# Side-chain substitutions in a nanobody directed at a Desulfovibrio cation transporter

The target is a cation transporter from Desulfovibrio.

Target sequence: MKALHLLKYVRSFVDGRVRIRHPALHDASVAALAEARMKTIAGVASVECNPVSGSVLITYDSKIIPKDRLFAIGEAWAVYLDKVKTGKAADVPEF

Starting nanobody, numbered sequentially rather than by an antibody scheme: EVQLVESGGGVVQPGGSLRLSCAASGFTISNYFLYWYRQAAGIERELIASIIGEDFTPYVDSVKGRFTISRDNSENTMYLQMNSLRAEDTGLYYCAALLDEYYDDDGGDFLDYWGQGTLVTVSS

Computed backbone of the complex, before any changes:
């Protein structure tokens, strides 16, 4: 993989189910935005953010969204969340 | 008590090979995500290889094809086979383990364990 930013934030991963923790997700507005946008992605079945733990749990249909695309989306979100944590303006990822 | 202990570092000529070991005690590695990091002088610690699923072992491009991460659950040990070593591979190599939080998301602290590092020097 070209970059591994996402992988340090993965907390659980099996086929069809991934959990991410990121410090920026403690902000409820950031968590709500991430939840709303991830729900629009074809193949994503559910998105549940927990601002207390700073986590998001995503379930997906691996027959609809290939692993490569899922991790590419996750990498873009990891970059966005890193920028938000440092107070920098960033464009919300689109897919 | 949880512990990760790296071993297998040393001095090697360019083009040589080393095999690093990361022996775990106090927990069973089969339920953990496993990582190798390296840190060269003056540079941030870099994730270079990981096992985060039974069929998913991603590598950074600079080591892909030369390094192989693996584990032996019966020996509770993770390995990094490093071939075709280059001077740029010189640094401290750390292993890390992170508990898979499959069903635990109540705002509790997550646990990650780190070894102390083993030095790899590639010089002619």
């Amino acid at each position: 993989m070209k970059a591994l930013h996402l992988l340090k934030y993965v907390r659980s991963f099996v086929d069809g189910r991934v959990r991410i923790r990121h410090p920026a997700l403690h902000d409820a507005s950031v968590a709500a935005l991430a939840e709303a946008r991830m729900k629009t992605i074809a193949g994503v079945a559910s998105v549940e953010c927990n601002p207390v733990s700073g986590s998001v749990l995503i379930t997906y249909d691996s027959k609809i969204i290939p692993k490569d695309r899922l991790f590419a989306i996750g990498e873009a979100w990891a970059v966005y969340l890193d920028k938000v944590k440092t107070g920098k303006a960033a464009d919300v990822p689109e897919f | 008590e949880v512990q990760l202990v790296e071993s297998g570092g040393g001095v090697v000529q360019p083009g040589g090979s080393l095999r690093l070991s990361c022996a775990a005690s106090g927990f069973t590695i089969s339920n953990y995500f496993l990582y190798w990091y390296r840190q060269a002088a003056g540079i941030e610690r870099e994730l270079i290889a990981s096992i985060i699923g039974e069929d998913f072992t991603p590598y950074v491009d600079s080591v892909k094809g030369r390094f192989t991460i693996s584990r032996d659950n019966s020996e509770n040990t993770m390995y990094l086979q490093m071939n075709s070593l280059r001077a740029e591979d010189t640094g401290l190599y750390y292993c890390a383990a992170l508990l898979d939080e499959y069903y635990d998301d109540d705002g509790g602290d997550f646990l990650d364990y780190w070894g102390q590092g083993t030095l790899v020097t590639v010089s002619s």

All structures and effects on binding described here are computed predictions, and none has been measured in a laboratory.

(1) The first candidate carries Ile52Leu in CDR2 of the binder, where isoleucine rests against target Leu7. Once it is introduced, the predicted interaction weakens, and the starting design remains the parent sequence. The variant cannot be placed reliably on the target. Since the two residues differ only in branching, side-chain shape may matter in these surroundings.

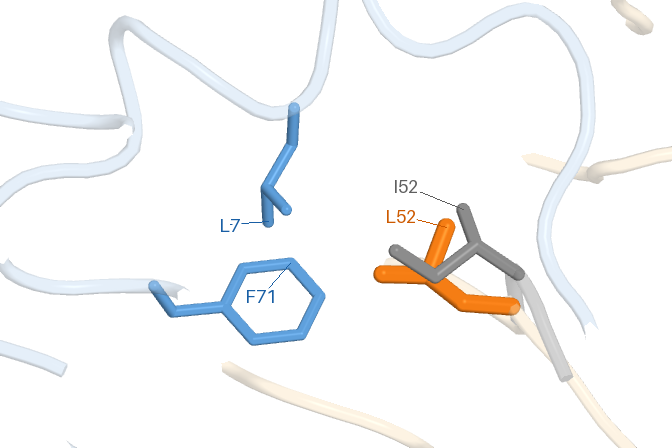
Ile52Leu is overlaid on the parent pose, with the old side chain in gray, the new one in orange and target Leu7 and Phe71 in blue. Here and below, any dashes link polar atoms that lie close in one sampled model; the text goes by what most predictions agree on, which may be fewer bonds.

(2) Phe33Tyr adds a hydroxyl to a CDR1 ring that lies against target Val10, Arg11 and Ser12. The substitution appears to impair predicted binding and is set aside. No dependable arrangement of the complex emerges. The site may lack room for the hydroxyl, or a partner to compensate for burying it.

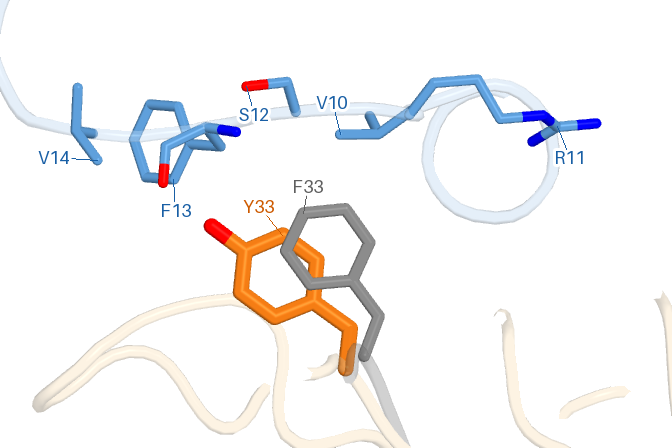
Phe33Tyr is overlaid on the parent pose beside target residues Val10 to Val14.

(3) Here Asp55Trp is examined, at a CDR2 aspartate that only grazes target Lys67. Modelled binding is essentially unaffected, and the parent sequence is retained. The tryptophan reaches target Phe13, Val14, Asp15 and Lys67, so additional contact does not by itself make a better design.

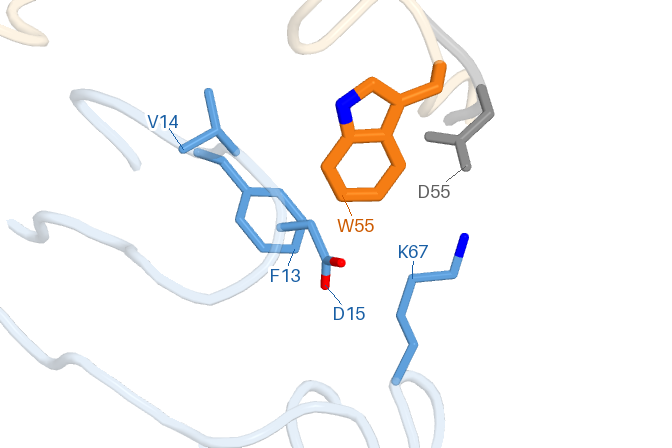
Asp55Trp is shown with target Phe13, Val14, Asp15 and Lys67.

(4) Phe56Leu replaces a CDR2 ring in contact with target Phe13, Lys67 and Phe71. The predicted direction for binding is downward, and phenylalanine stays. The new contacts are uncertain, but leucine probably covers the target's aromatic rings and the hydrocarbon part of its lysine less well than a broad, flat side chain does.

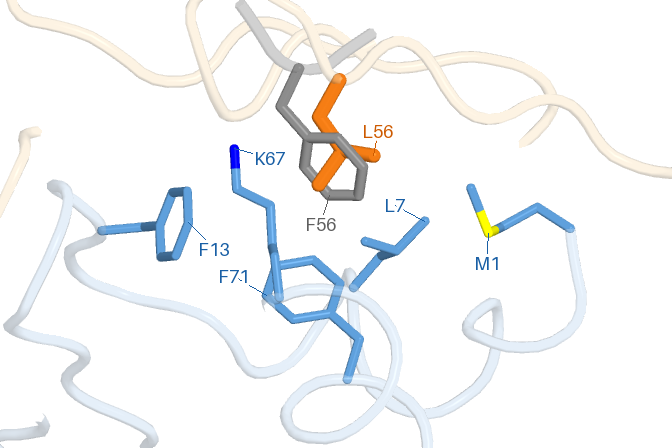
Phe56Leu is shown with target Leu7, Phe13, Lys67 and Phe71.

(5) Phe33Ala removes the binder ring that meets target Val10, Arg11 and Ser12. With this substitution, computed affinity falls, and the parent sequence stands. The binder has no well-defined placement, plausibly because a methyl group leaves most of that surface uncovered.

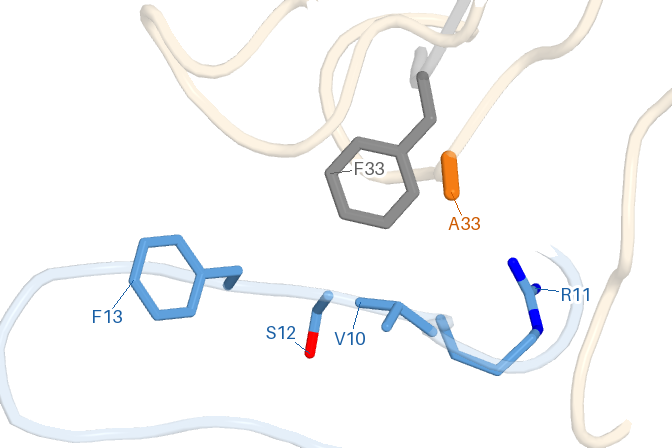
Phe33Ala is shown with target Val10, Arg11, Ser12 and Phe13.

(6) Pro58Leu alters a CDR2 proline that touches target Leu7. One would expect this variant to bind more weakly than the parent sequence, and it is not carried forward. Its interface is unresolved. Proline restricts the backbone, so its loss may loosen this segment, although the bulk of leucine could also be responsible.

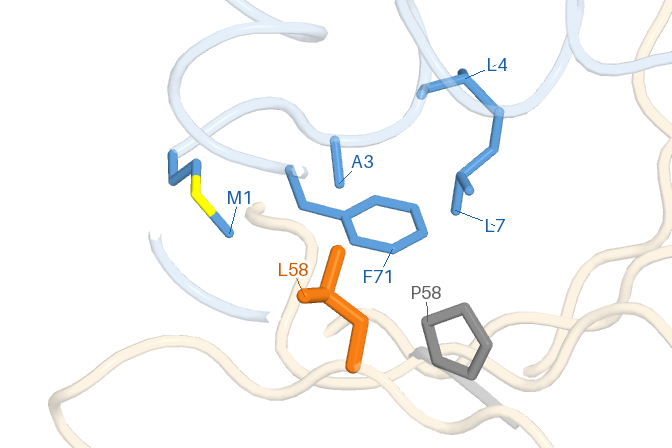
Pro58Leu is shown with target Met1, Ala3, Leu4, Leu7 and Phe71.

(7) Ile52Tyr puts an aromatic ring in place of the binder isoleucine that contacts target Leu7. Once it is introduced, the modelled interaction weakens, so isoleucine is kept. No trustworthy complex results, perhaps because a long, rigid side chain fits poorly in a space suited to an aliphatic one.

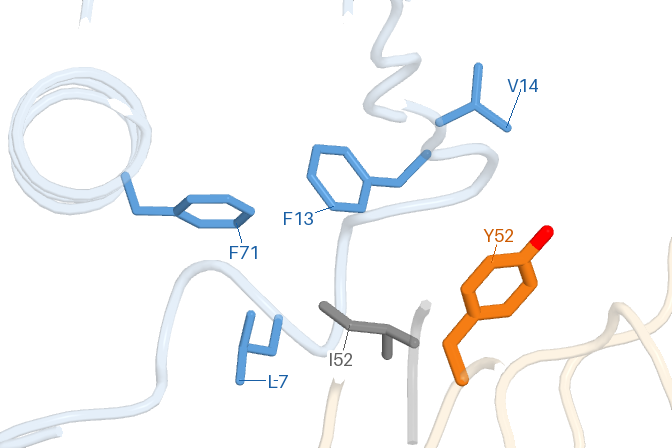
Ile52Tyr is overlaid on the parent pose near target Leu7, Phe13, Val14 and Phe71.

(8) Phe33Glu places an acid where the binder ring meets target Val10, Arg11 and Ser12. It appears to impair binding in the prediction and is discarded. The binder's position becomes uncertain. Any attraction to target Arg11 seems insufficient to repay the loss of nonpolar contact and the cost of stripping water from a carboxylate.

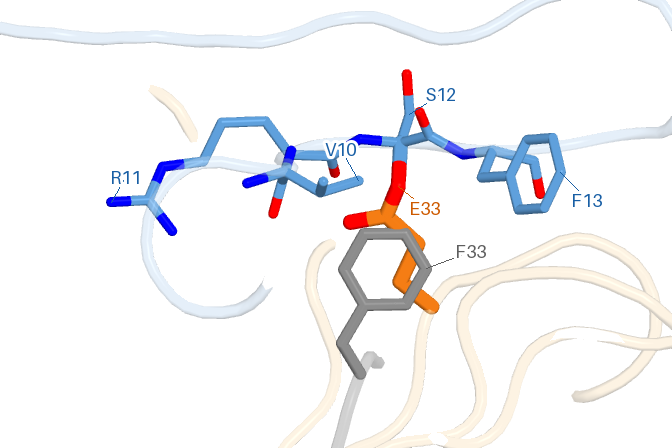
Phe33Glu is shown with target Val10, Arg11, Ser12 and Phe13.

(9) Here Glu101Tyr is examined in CDR3. The glutamate lies against target Arg11, shares a backbone-to-backbone hydrogen bond with it, and forms a salt bridge with target Arg21. Predicted binding is diminished, leaving the parent sequence unchanged. Contacts for the tyrosine cannot be assigned, and either the lost charge or the bulky ring could account for the decline.

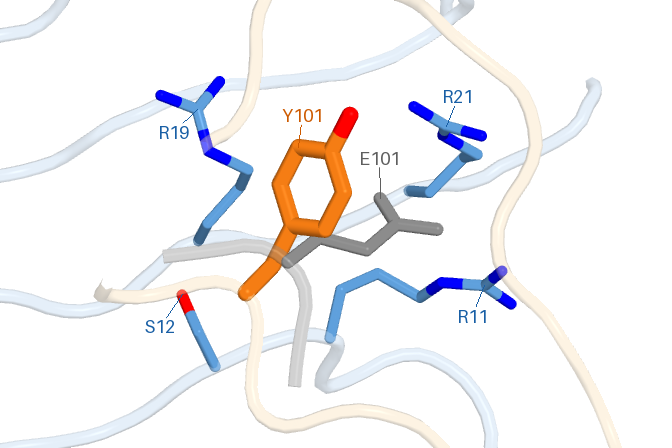
Glu101Tyr is shown with target Arg11, Ser12, Arg19 and Arg21.

(10) Ile52Trp exchanges the binder isoleucine resting on target Leu7 for the largest aromatic residue. Computed binding moves downward, and the candidate is dropped. As with tyrosine, there is no reliable placement, which is consistent with crowding at this position.

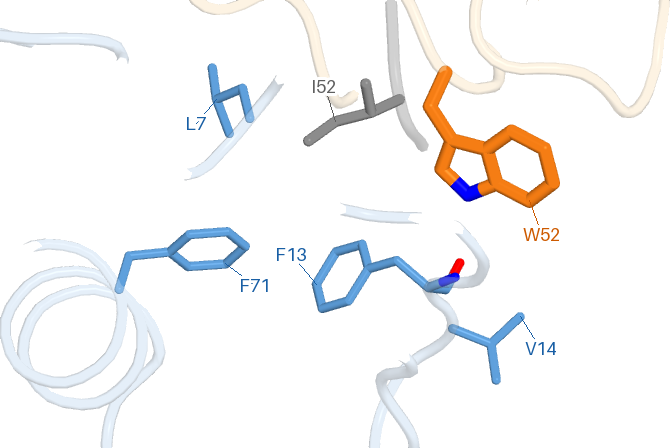
Ile52Trp is overlaid on the parent pose near target Leu7, Phe13, Val14 and Phe71.

(11) Leu98Arg introduces a positive charge at a CDR3 leucine that lies against target Arg11. With it, predicted affinity rises, and this candidate becomes the parent sequence. The new arginine sits close to target Arg11, a pairing of like charges that does not explain the gain. Elsewhere, binder Asp100 gains a hydrogen bond to the backbone of target Phe13, and binder Phe56 reaches target Asp68. Binder Tyr35 loses its hydrogen bond to the backbone of target Leu7, and binder Glu101 its salt bridge to target Arg21. The benefit may therefore come from a wider resettling of the interface.

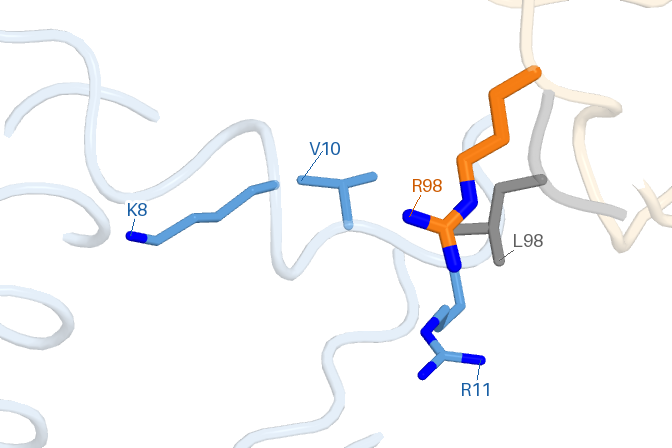
Leu98Arg is shown with target Lys8, Val10 and Arg11.

(12) Phe33Trp enlarges the binder ring that now contacts target Phe13 as well as Val10, Arg11 and Ser12. One would expect the variant to bind far more weakly than the parent sequence, which is retained. The complex is poorly defined. Aromatic character alone seems insufficient, and the indole may be too large for the site.

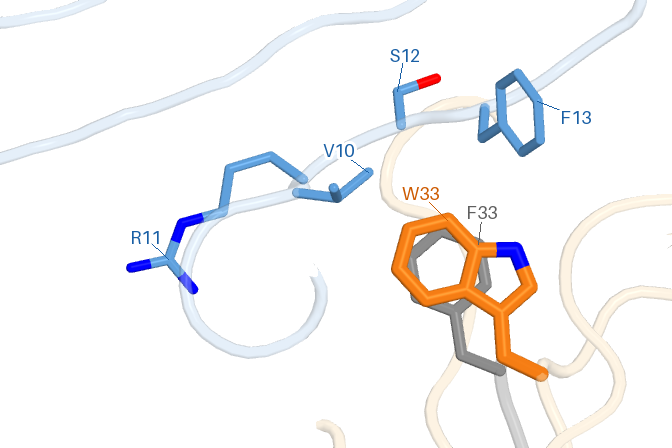
Phe33Trp is shown with target Val10, Arg11, Ser12 and Phe13.

(13) Glu101Leu removes a binder acid that now forms a salt bridge with target Arg11, besides resting against it and bonding to its backbone. Once leucine is introduced, the predicted interaction persists about unaltered, and the parent sequence keeps glutamate. Leucine preserves the backbone hydrogen bond and the packing against Arg11. Among other shifts, binder Tyr35 regains its bond to target Leu7, while binder Asp100 loses contact with target Ser12. The charge at position 101 thus seems dispensable in this background, although such shifts may mask its loss.

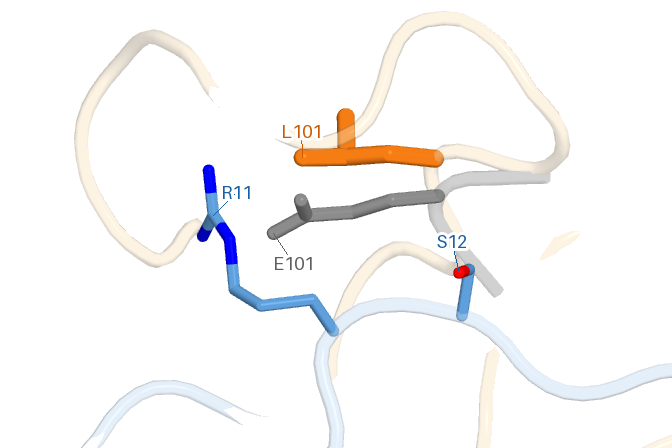
Glu101Leu is shown with target Arg11 and Ser12.

(14) Phe56Lys replaces the binder ring now lying against target Lys67, Asp68 and Phe71. It appears to impair modelled binding severely and is rejected. No credible placement is found. As with leucine, loss of the aromatic surface is a likely cause, and repulsion from target Lys67 may add to it.

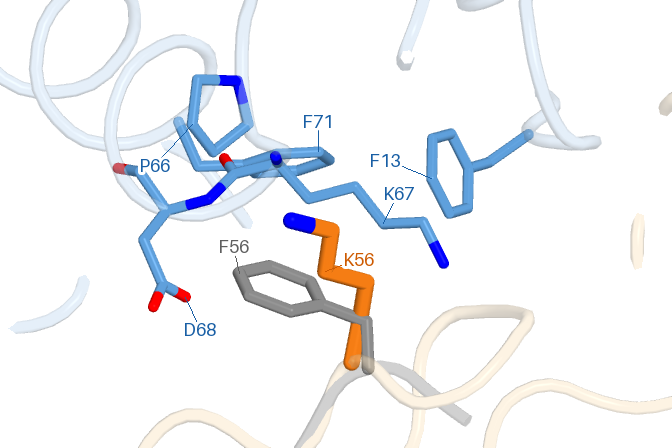
Phe56Lys is overlaid on the parent pose near target Phe13, Lys67, Asp68 and Phe71.

(15) Here Tyr35Arg is examined, at a CDR1 tyrosine left with only marginal contact to target Leu7. Predicted binding is enhanced, and the substitution joins Leu98Arg in the parent sequence. The arginine forms a hydrogen bond to the backbone of target Leu7, and binder Phe56 recovers contact with target Phe13. A long, flexible donor probably reaches the backbone carbonyl more easily than tyrosine can in this arrangement.

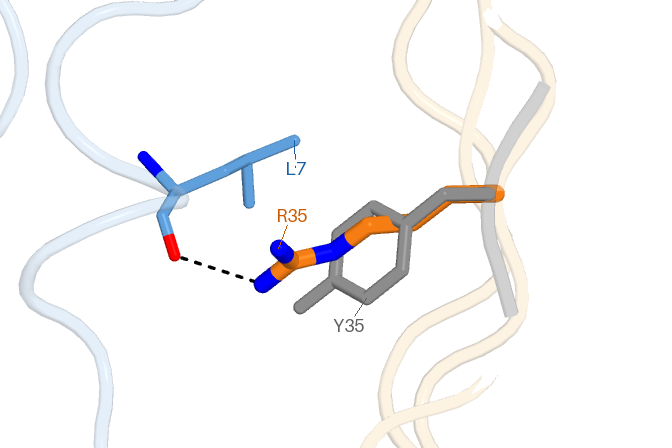
Tyr35Arg is shown with target Leu7.

(16) Phe33Leu substitutes an aliphatic side chain for the binder ring spanning target Val10 to Phe13. The computed direction for binding is steeply downward, so phenylalanine remains. The variant has no dependable interface. Together with the other replacements here, this suggests that the site requires the size and flatness of a phenyl ring as well as its hydrophobicity.

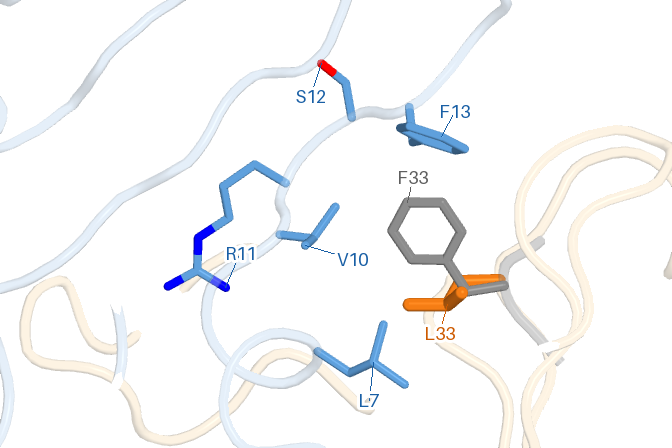
Phe33Leu is overlaid on the parent pose beside target Leu7 and Val10 to Phe13.

(17) Ile52Phe changes the binder isoleucine that now touches target Leu7, Phe13 and Phe71. With it, predicted affinity falls sharply, and the parent sequence is unchanged. The new contacts cannot be established. Because even a wholly nonpolar ring fares poorly, bulk or shape is the likelier problem common to the aromatic residues at this position.

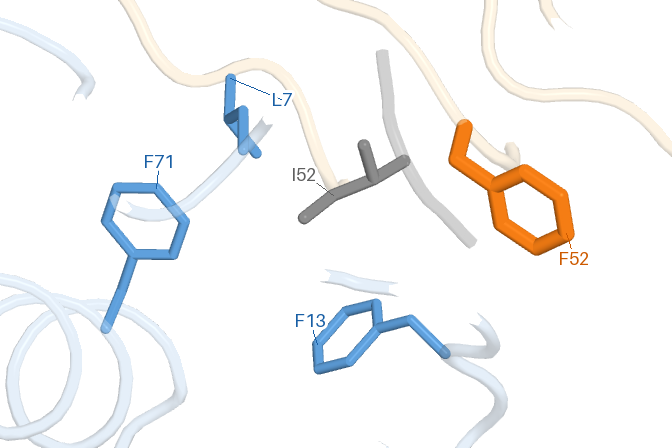
Ile52Phe is overlaid on the parent pose near target Leu7, Phe13 and Phe71.

(18) Ile52Leu is made in a binder carrying Arg35 and Arg98, where the isoleucine contacts target Leu7, Phe13 and Phe71. One would expect this variant to bind more tightly than the parent sequence, which it replaces. Leucine touches the same residues, so the contacts alone do not explain the gain. The same substitution was unfavorable in the starting design, where isoleucine met only target Leu7. The intervening substitutions may have seated this position in a fuller hydrophobic cluster that better suits leucine's branching.

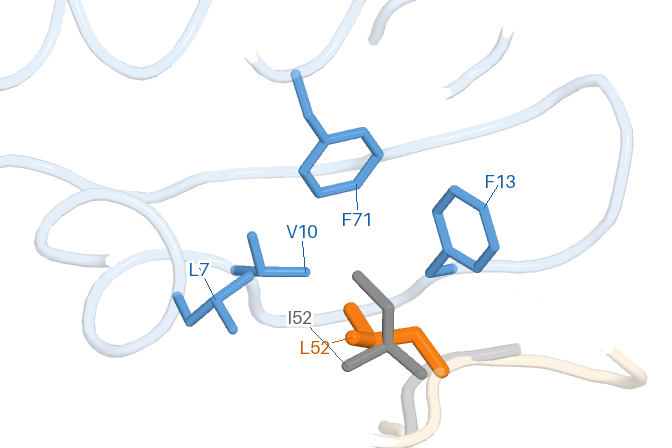
Ile52Leu is shown with target Leu7, Val10, Phe13 and Phe71.

The best design overall is Tyr35Arg/Ile52Leu/Leu98Arg. Its interface is modelled with confidence, and it is predicted to bind far better than the starting nanobody.

Final sequence: EVQLVESGGGVVQPGGSLRLSCAASGFTISNYFLRWYRQAAGIERELIASILGEDFTPYVDSVKGRFTISRDNSENTMYLQMNSLRAEDTGLYYCAARLDEYYDDDGGDFLDYWGQGTLVTVSS

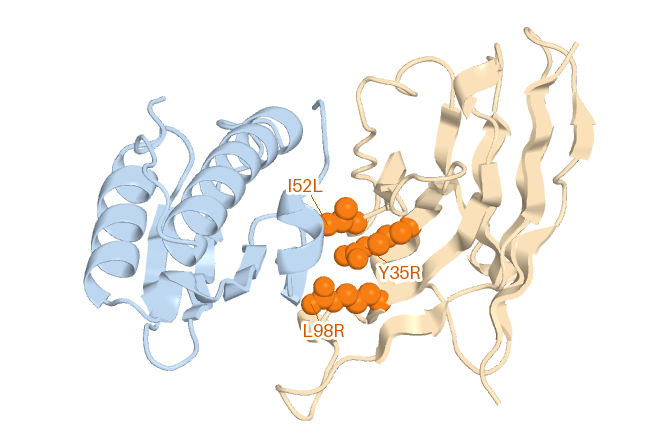
The whole final complex is shown with the target in pale blue, the binder in pale orange and the side chains that differ from the start as orange spheres.

The predictions favor a closely fitted nonpolar core. Binder position 33 needs phenylalanine against target Val10 to Phe13, and position 56 needs phenylalanine against target Phe13, Lys67, Asp68 and Phe71. Position 52 calls for a medium-sized aliphatic residue against target Leu7, Phe13 and Phe71, with leucine preferred once both new arginines are present. Proline is best retained at position 58, on the evidence of one replacement.

Around this core, the favored design forms hydrogen bonds to the target's backbone, from binder Arg35 to Leu7, Arg98 to Lys8, Asp100 to Phe13, and the main chain of residue 101 to Arg11. Position 101 accepts glutamate or leucine in the Arg98 background, and position 55 tolerates tryptophan in the starting design without benefit. The predictions argue against replacing either core phenylalanine, placing an aromatic ring at 52 or, at least in the starting design, placing tyrosine at 101. They also caution against choosing residues by charge alone, since near target Arg11 they disfavor a glutamate at binder position 33 yet favor an arginine at 98.